The target was the HicB-like antitoxin of toxin-antitoxin system domain-containing protein from the Microgenomates group.

Target sequence: MKIAAPMTVKIMIDKRSKDAPFVAYTPELDVASCGPTEDKARQNLHEAIEIVLEEAERKGRLKELLEELGFQKKKGRLIPPRVTFETFLFPKIRLT

Starting minibinder sequence: MSEEEEVVSEALDLYRYAKRKGRGGPISVRKRGRGYIVVIAGENPPSEENVEELARLLLARPDLTIPEAFRVIKEFIASLR

Here is the predicted structure of the unmutated complex.
Amino acid sequence: MKIAAPMTVKIMIDKRSKDAPFVAYTPELDVASCGPTEDKARQNLHEAIEIVLEEAERKGRLKELLEELGFQKKKGRLIPPRVTFETFLFPKIRLT
Amino acid sequence: MSEEEEVVSEALDLYRYAKRKGRGGPISVRKRGRGYIVVIAGENPPSEENVEELARLLLARPDLTIPEAFRVIKEFIASLR
Repeated sequence: MKIAAPMTVKIMIDKRSKDAPFVAYTPELDVASCGPTEDKARQNLHEAIEIVLEEAERKGRLKELLEELGFQKKKGRLIPPRVTFETFLFPKIRLT
Repeated sequence: MSEEEEVVSEALDLYRYAKRKGRGGPISVRKRGRGYIVVIAGENPPSEENVEELARLLLARPDLTIPEAFRVIKEFIASLR
């Protein structure tokens, strides 16, 4: 099965990791991977997504998985869960 | 089947599928509820028994952030012979 849906990718830097400080995470599927560079972390994430979705399809559980993650199917389209971006001011903290 | 057993079973299913794809694999996680499911693929993956143990270890640590989970996974794998 082929699915084309937009997904977000959050890139985080874990400075405590020596060999794979870049973490790539997609909240739509709750999948993350890591790598030595941002590009490698993204590549690893894409491979992990493929594995997760393909295994769920093979087991006949893909619909169940996507529904649990908030996806909806409407008129032959796969609608991802809602993701928004907001600005938050951190009260009572200091960046020193 | 309990939710814990379902998470572990899913981790093993993903491991088996990733191993069959035959690609050198990233260490990846999928978050499920309060726990993590590890996807481990690659040319020299740990044993199935070790993957099951790792899945249970992560299930017991719902407090971990994603970077912390990766550190726990890497430390576990590094401890294997």

All structures and outcomes described here were predicted by computation, not measured.

The first step, Arg30Met + Phe70Gln, left predicted affinity about the same, so the starting design remained the parent. On the binder's first strand, Met30 lay against target Val31 and Val52 as arginine had, suggesting that this site uses the side chain's nonpolar length more than its charge. In the third helix, Gln70 gave up the ring's contacts with target Val23 and Ala32 but hydrogen-bonded to the backbone of Ser33, perhaps in compensation.

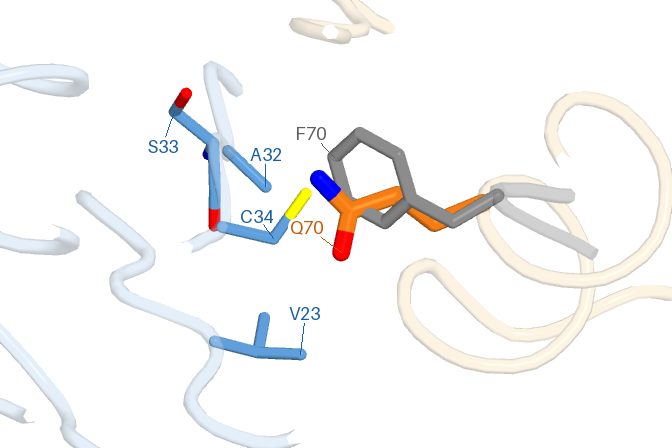
Phe70Gln, with the old side chain in gray, the new one in orange, and target Val23, Ala32, Ser33 and Cys34 in blue. The close-ups each come from a single predicted structure, whose polar contacts are dashed; the text counts only contacts that most of the models share.

Lys21Arg + Ser28Ala came out ahead in the prediction and became the parent. In the binder's first helix, Lys21 had only grazed target Glu54, whereas arginine formed salt bridges with Glu50 and Glu54 and rested against Ile51. Its broad guanidinium group plausibly suits acids lying a helical turn apart. On the first strand, Ala28 stayed against target Ser33 without serine's hydrogen bond. The new salt bridges are an attractive explanation, though neither mutation was tested alone.

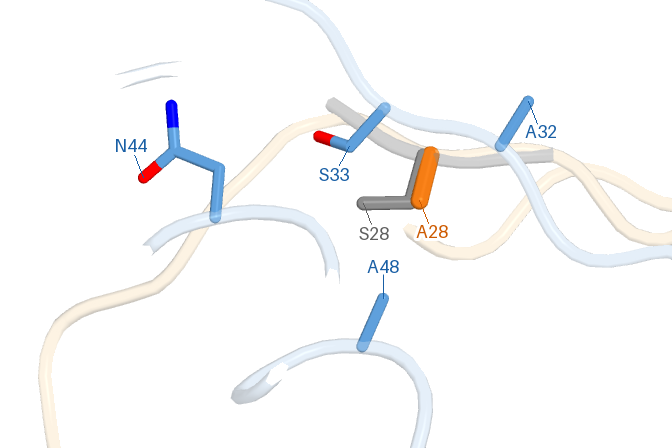
Ser28Ala beside target Ala32, Ser33, Asn44 and Ala48.

With Leu14Val + Val29Glu, computed binding went down sharply. Leu14, in the binder's first helix, had leaned on target Val52 and Glu55, but the shorter valine hardly reached that helix. Binder Val29 had made a main-chain hydrogen bond with target Ala32. Glutamate lost it and lay against Val31 and Val52, a nonpolar setting that probably accommodates a charge poorly.

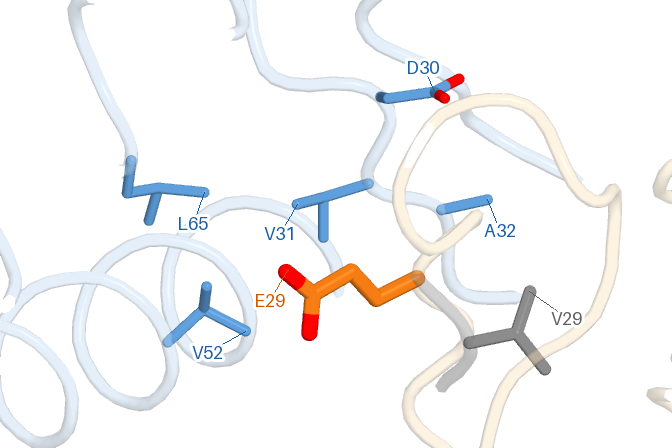
Val29Glu with target Asp30, Val31, Ala32, Val52 and Leu65.

Asp13Tyr + Arg30His fell far behind the parent in the prediction. Asp13, in the binder's first helix, had formed a salt bridge with target Lys59, despite the like charge of nearby Glu55. Tyrosine exchanged this for contact with Glu55 and a hydrogen bond to Arg58. Binder His30 did not maintain arginine's contacts with target Val31 and Val52, and the whole binder shifted, suggesting that it had lost an anchor.

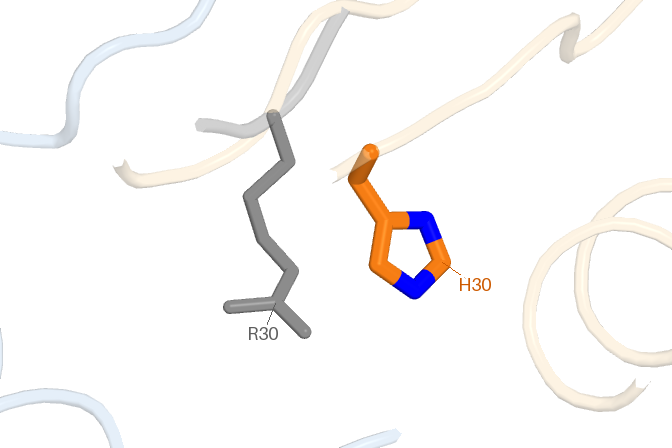
Arg30His, with the old binder superimposed on the new pose.

Predicted affinity decreased with Asp13Ser + Pro67Asp. Binder Ser13 replaced the repulsion from target Glu55 with a hydrogen bond, but gave up the salt bridge to Lys59. In the third helix, Asp67 touched target Asp14 as proline had, now bringing like charges together. Either change could have accounted for the decline.

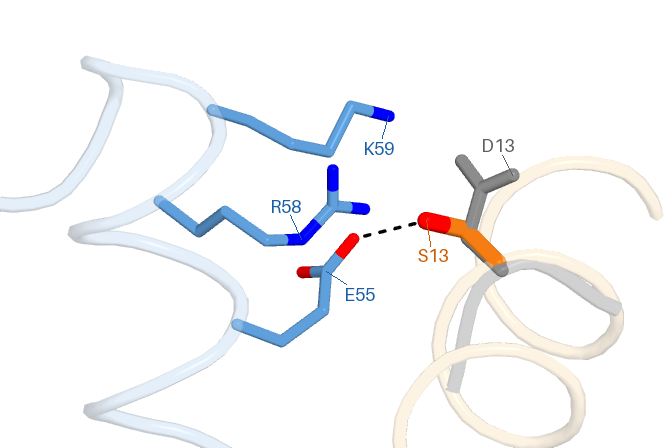
Asp13Ser near target Glu55, Arg58 and Lys59.

The next step, Arg21Tyr + Phe70Arg, brought a large drop in computed binding. The binder could not be placed reliably on the target, so only the parent's contacts offered clues. Tyrosine could not have reproduced the salt bridges to target Glu50 and Glu54, and arginine would have brought a charge to the largely nonpolar patch that binder Phe70 had covered.

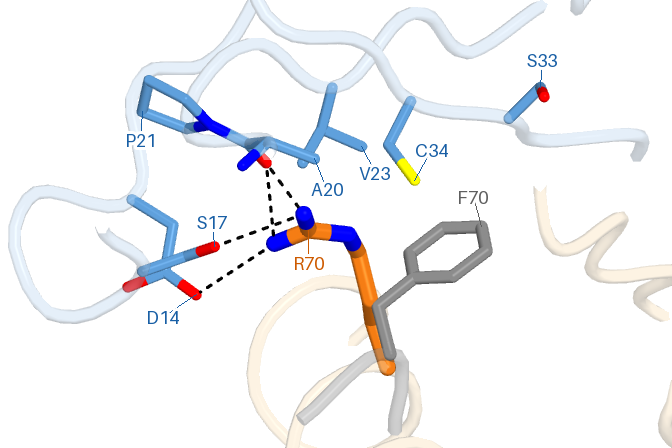
Phe70Arg with target residues including Asp14, Val23, Ser33 and Cys34.

Asp13Gln + Arg23Lys came out behind in the prediction. Neutral Gln13 only skimmed target Glu55 and Lys59, and the salt bridge was gone. In a binder loop, Arg23 had lacked a stable partner, and lysine did little more than brush target Ile51. Binder Arg71 also lost its packing against target Arg16. Relieving the repulsion at position 13 apparently did not make up for these losses.

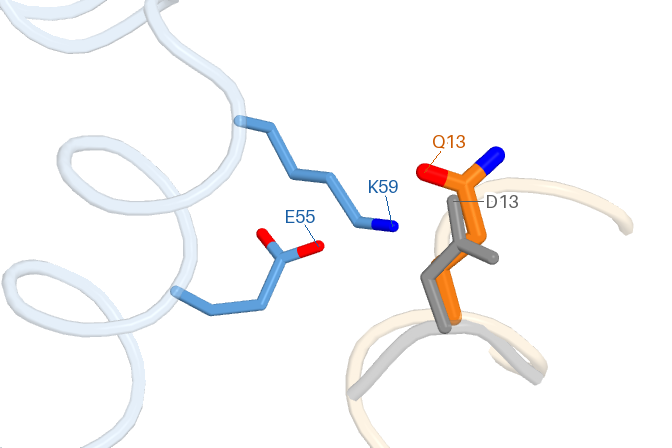
Asp13Gln alongside target Glu55 and Lys59.

Computed binding went down with Lys31Ile + Phe70Leu. Lys31, on the binder's first strand, had touched target Asp30 and shared a backbone hydrogen bond with it, and isoleucine kept neither interaction. Further along, binder Pro26 replaced Ile27 as the partner of target Ser33, suggesting a disturbed strand pairing. Leu70 still met target Val23, Ser33 and Cys34 but, being smaller than phenylalanine, no longer covered Ala32.

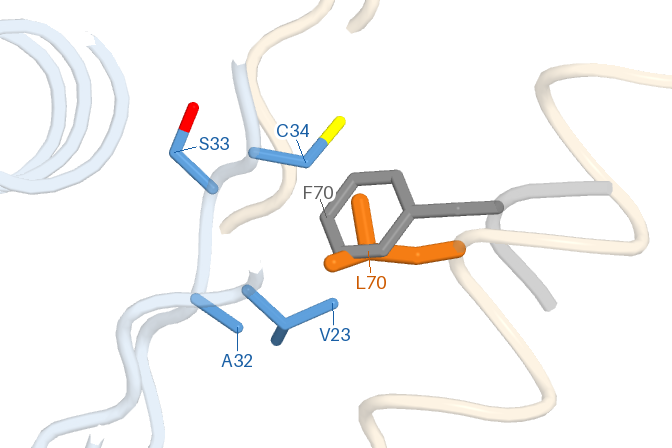
Phe70Leu with target Val23, Ala32, Ser33 and Cys34.

After Ala28Glu + Ile66Glu, predicted affinity decreased steeply. No trustworthy arrangement of the complex emerged. In the parent, Ala28 had sat against target Ser33, and Ile66 of the third helix against target Tyr25 and Ala32. Burying carboxylates at these uncharged sites would probably have been costly.

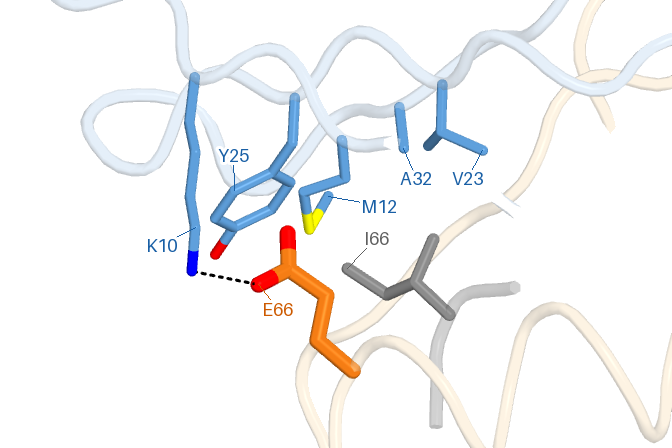
Ile66Glu among target Lys10, Met12, Val23, Tyr25 and Ala32.

Ala28Gly + Pro67Asp left the design far behind in the prediction. Without alanine's methyl group, binder Gly28 made only faint contact around target Ser33, and its flexibility may have loosened the strand. Binder Asp67 lost proline's contact with target Asp14 and merely grazed Met12, consistent with repulsion between the acids.

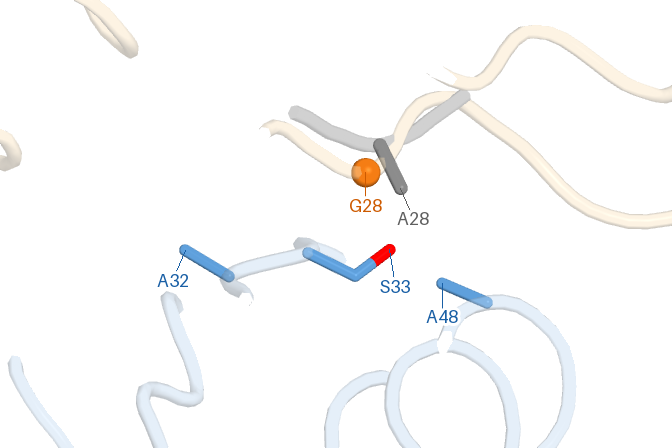
Ala28Gly beside target Ala32, Ser33 and Ala48.

With Asp13Glu + Ala28Asp, predicted affinity decreased. Binder Glu13 preserved the salt bridge to target Lys59, along with the unfavorable proximity to Glu55. Binder Asp28 hydrogen-bonded to target Ser33 and touched Ala48, but the backbone bond from binder Ile27 to Ser33 disappeared. A charge wedged between the target's strand and helix seemed the likelier cause, although the mutations were not separated.

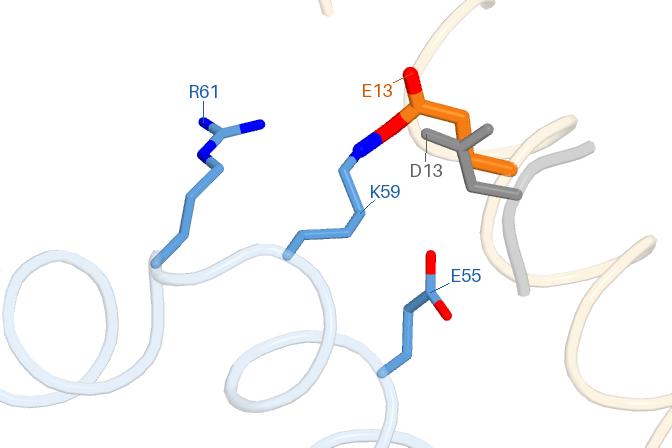
Asp13Glu near target Glu55, Lys59 and Arg61.

Arg30Pro + Arg71His sent computed binding down. Proline, which lacks a backbone amide hydrogen and generally fits strands poorly, lost the contacts with target Val31 and Val52. In the binder's third helix, His71 stayed against target Arg16 and avoided arginine's repulsion there, but forfeited the salt bridge to Asp14. Both losses may have contributed.

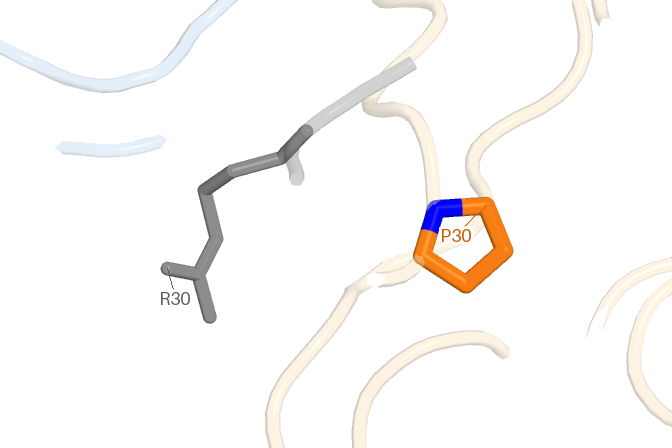
Arg30Pro, with the old binder overlaid on the new pose.

Pro67Ile + Lys74His increased predicted affinity, and both third-helix mutations were carried forward in the new parent. Ile67 rested against target Asp14 as proline had. His74 gave up lysine's salt bridge with target Asp19 and only lightly touched Ala20 and Cys34. These contacts did not explain the gain. Isoleucine may have suited the helix or the local surface better, but its effect was not isolated.

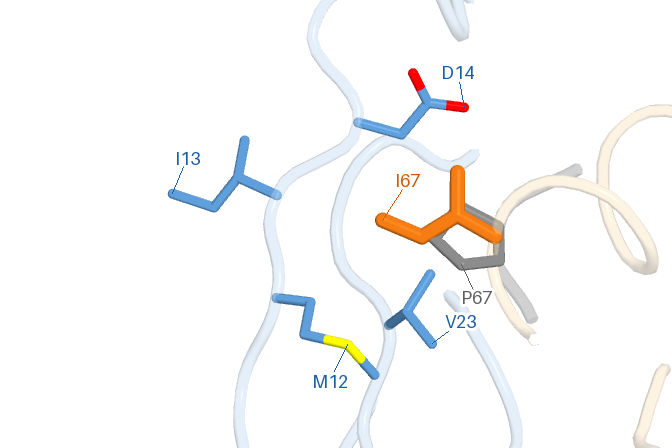
Pro67Ile with target Met12, Ile13, Asp14 and Val23.

Gly25Asp + Val29Ile came out about level in the prediction, and the parent was retained. Position 25, in a binder loop, stayed at the fringe of the interface near target Glu47. Binder Ile29 kept the main-chain hydrogen bond with target Ala32 and added some packing against it. Like valine, isoleucine is β-branched and favors strands, which may explain why it was tolerated.

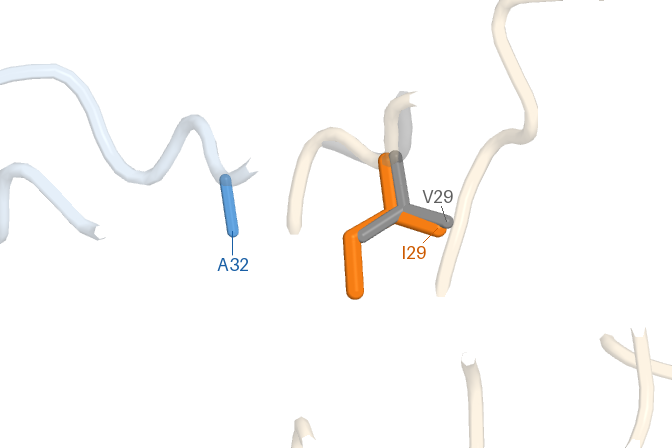
Val29Ile next to target Ala32.

Computed binding went far down with Leu14Phe + Val29Glu. Binder Phe14 met the same target residues as leucine: Ile51, Val52 and Glu55. Glu29 again lay against target Val31 and Val52, and the backbone bond with Ala32 passed to binder Ala28, as though the strand had slipped. Both steps containing Val29Glu fared very poorly, which pointed to the glutamate, although each also altered Leu14.

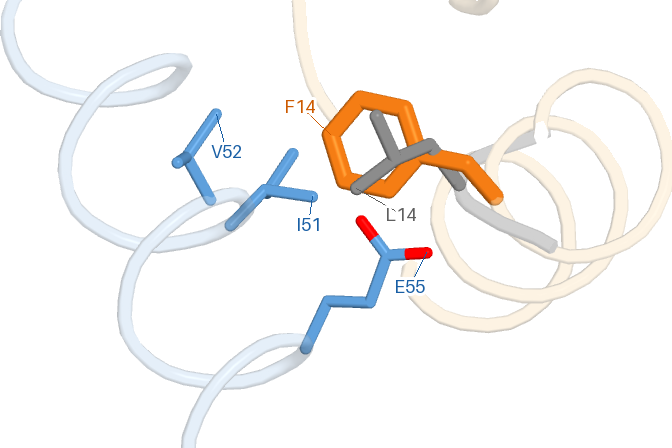
Leu14Phe against target Ile51, Val52 and Glu55.

Asp13Ile + His74Ala produced a large decrease in predicted affinity. Binder Ile13 touched target Glu55 but could not pair with Lys59. Along the same helix, Leu14 lost contact with target Val52, and Tyr17 with target Glu55. Ala74 shed the faint contacts that histidine had made. The loosening of the first helix seemed the more probable cause, though a role for His74 could not be excluded.

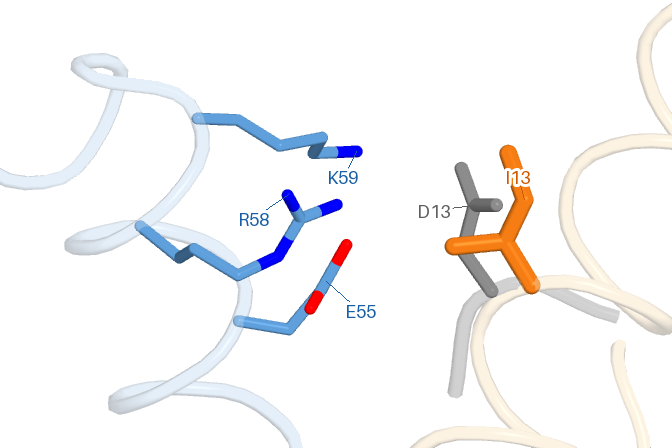
Asp13Ile near target Glu55, Arg58 and Lys59.

Val29Phe + Arg30Gly came out far behind in the prediction. Both new binder residues merely brushed target Asp30. The backbone bond to target Ala32 and the packing against Val31 and Val52 were lost, as was the contact of binder Ala28 with target Ser33. A bulky ring next to a flexible glycine probably disrupted the strand pairing.

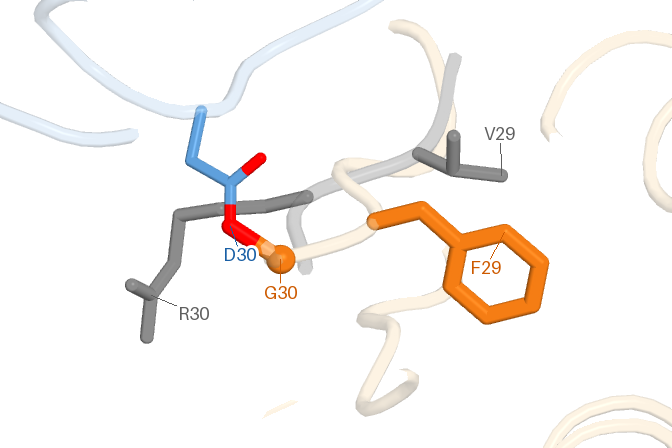
Val29Phe + Arg30Gly near target Asp30, with the old binder superimposed on the new pose.

The best design overall carried Lys21Arg + Ser28Ala + Pro67Ile + Lys74His and stood far ahead of the starting design in the prediction, with a confidently modelled interface.

Final minibinder sequence: MSEEEEVVSEALDLYRYAKRRGRGGPIAVRKRGRGYIVVIAGENPPSEENVEELARLLLARPDLTIIEAFRVIHEFIASLR

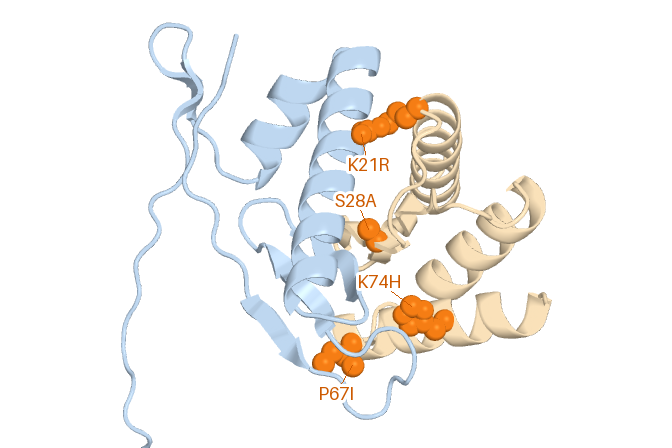
The final complex, with the target in pale blue, the binder in pale orange and the side chains that differ from the start as orange spheres.

For this target, the predictions favored a binder whose first strand paired with target Asp30, Ala32 and Ser33 through the backbones of residues 31, 29 and 27. That strand did best with a small alanine at 28, valine or isoleucine at 29, and a long side chain such as arginine or methionine at 30 to reach target Val31 and Val52. Along the target's helix, they favored nonpolar coverage of Ile51 and Val52, supplied by binder Leu14, Tyr17, Ala18 and Val39. Salt bridges flanked this patch, from binder Arg21 to target Glu50 and Glu54 and from binder Asp13 to target Lys59. In the binder's third helix, the preferred set was hydrophobic Ile66, Ile67 and Phe70, with Arg71 pairing with target Asp14, while a salt bridge from position 74 appeared dispensable.

Because mutations always came in pairs, the preference at each position remains an inference. With that caution, the predictions disfavored acids at binder positions 28, 29, 66 and 67, glycine or proline within the pairing strand, and removal of the negative charge at 13.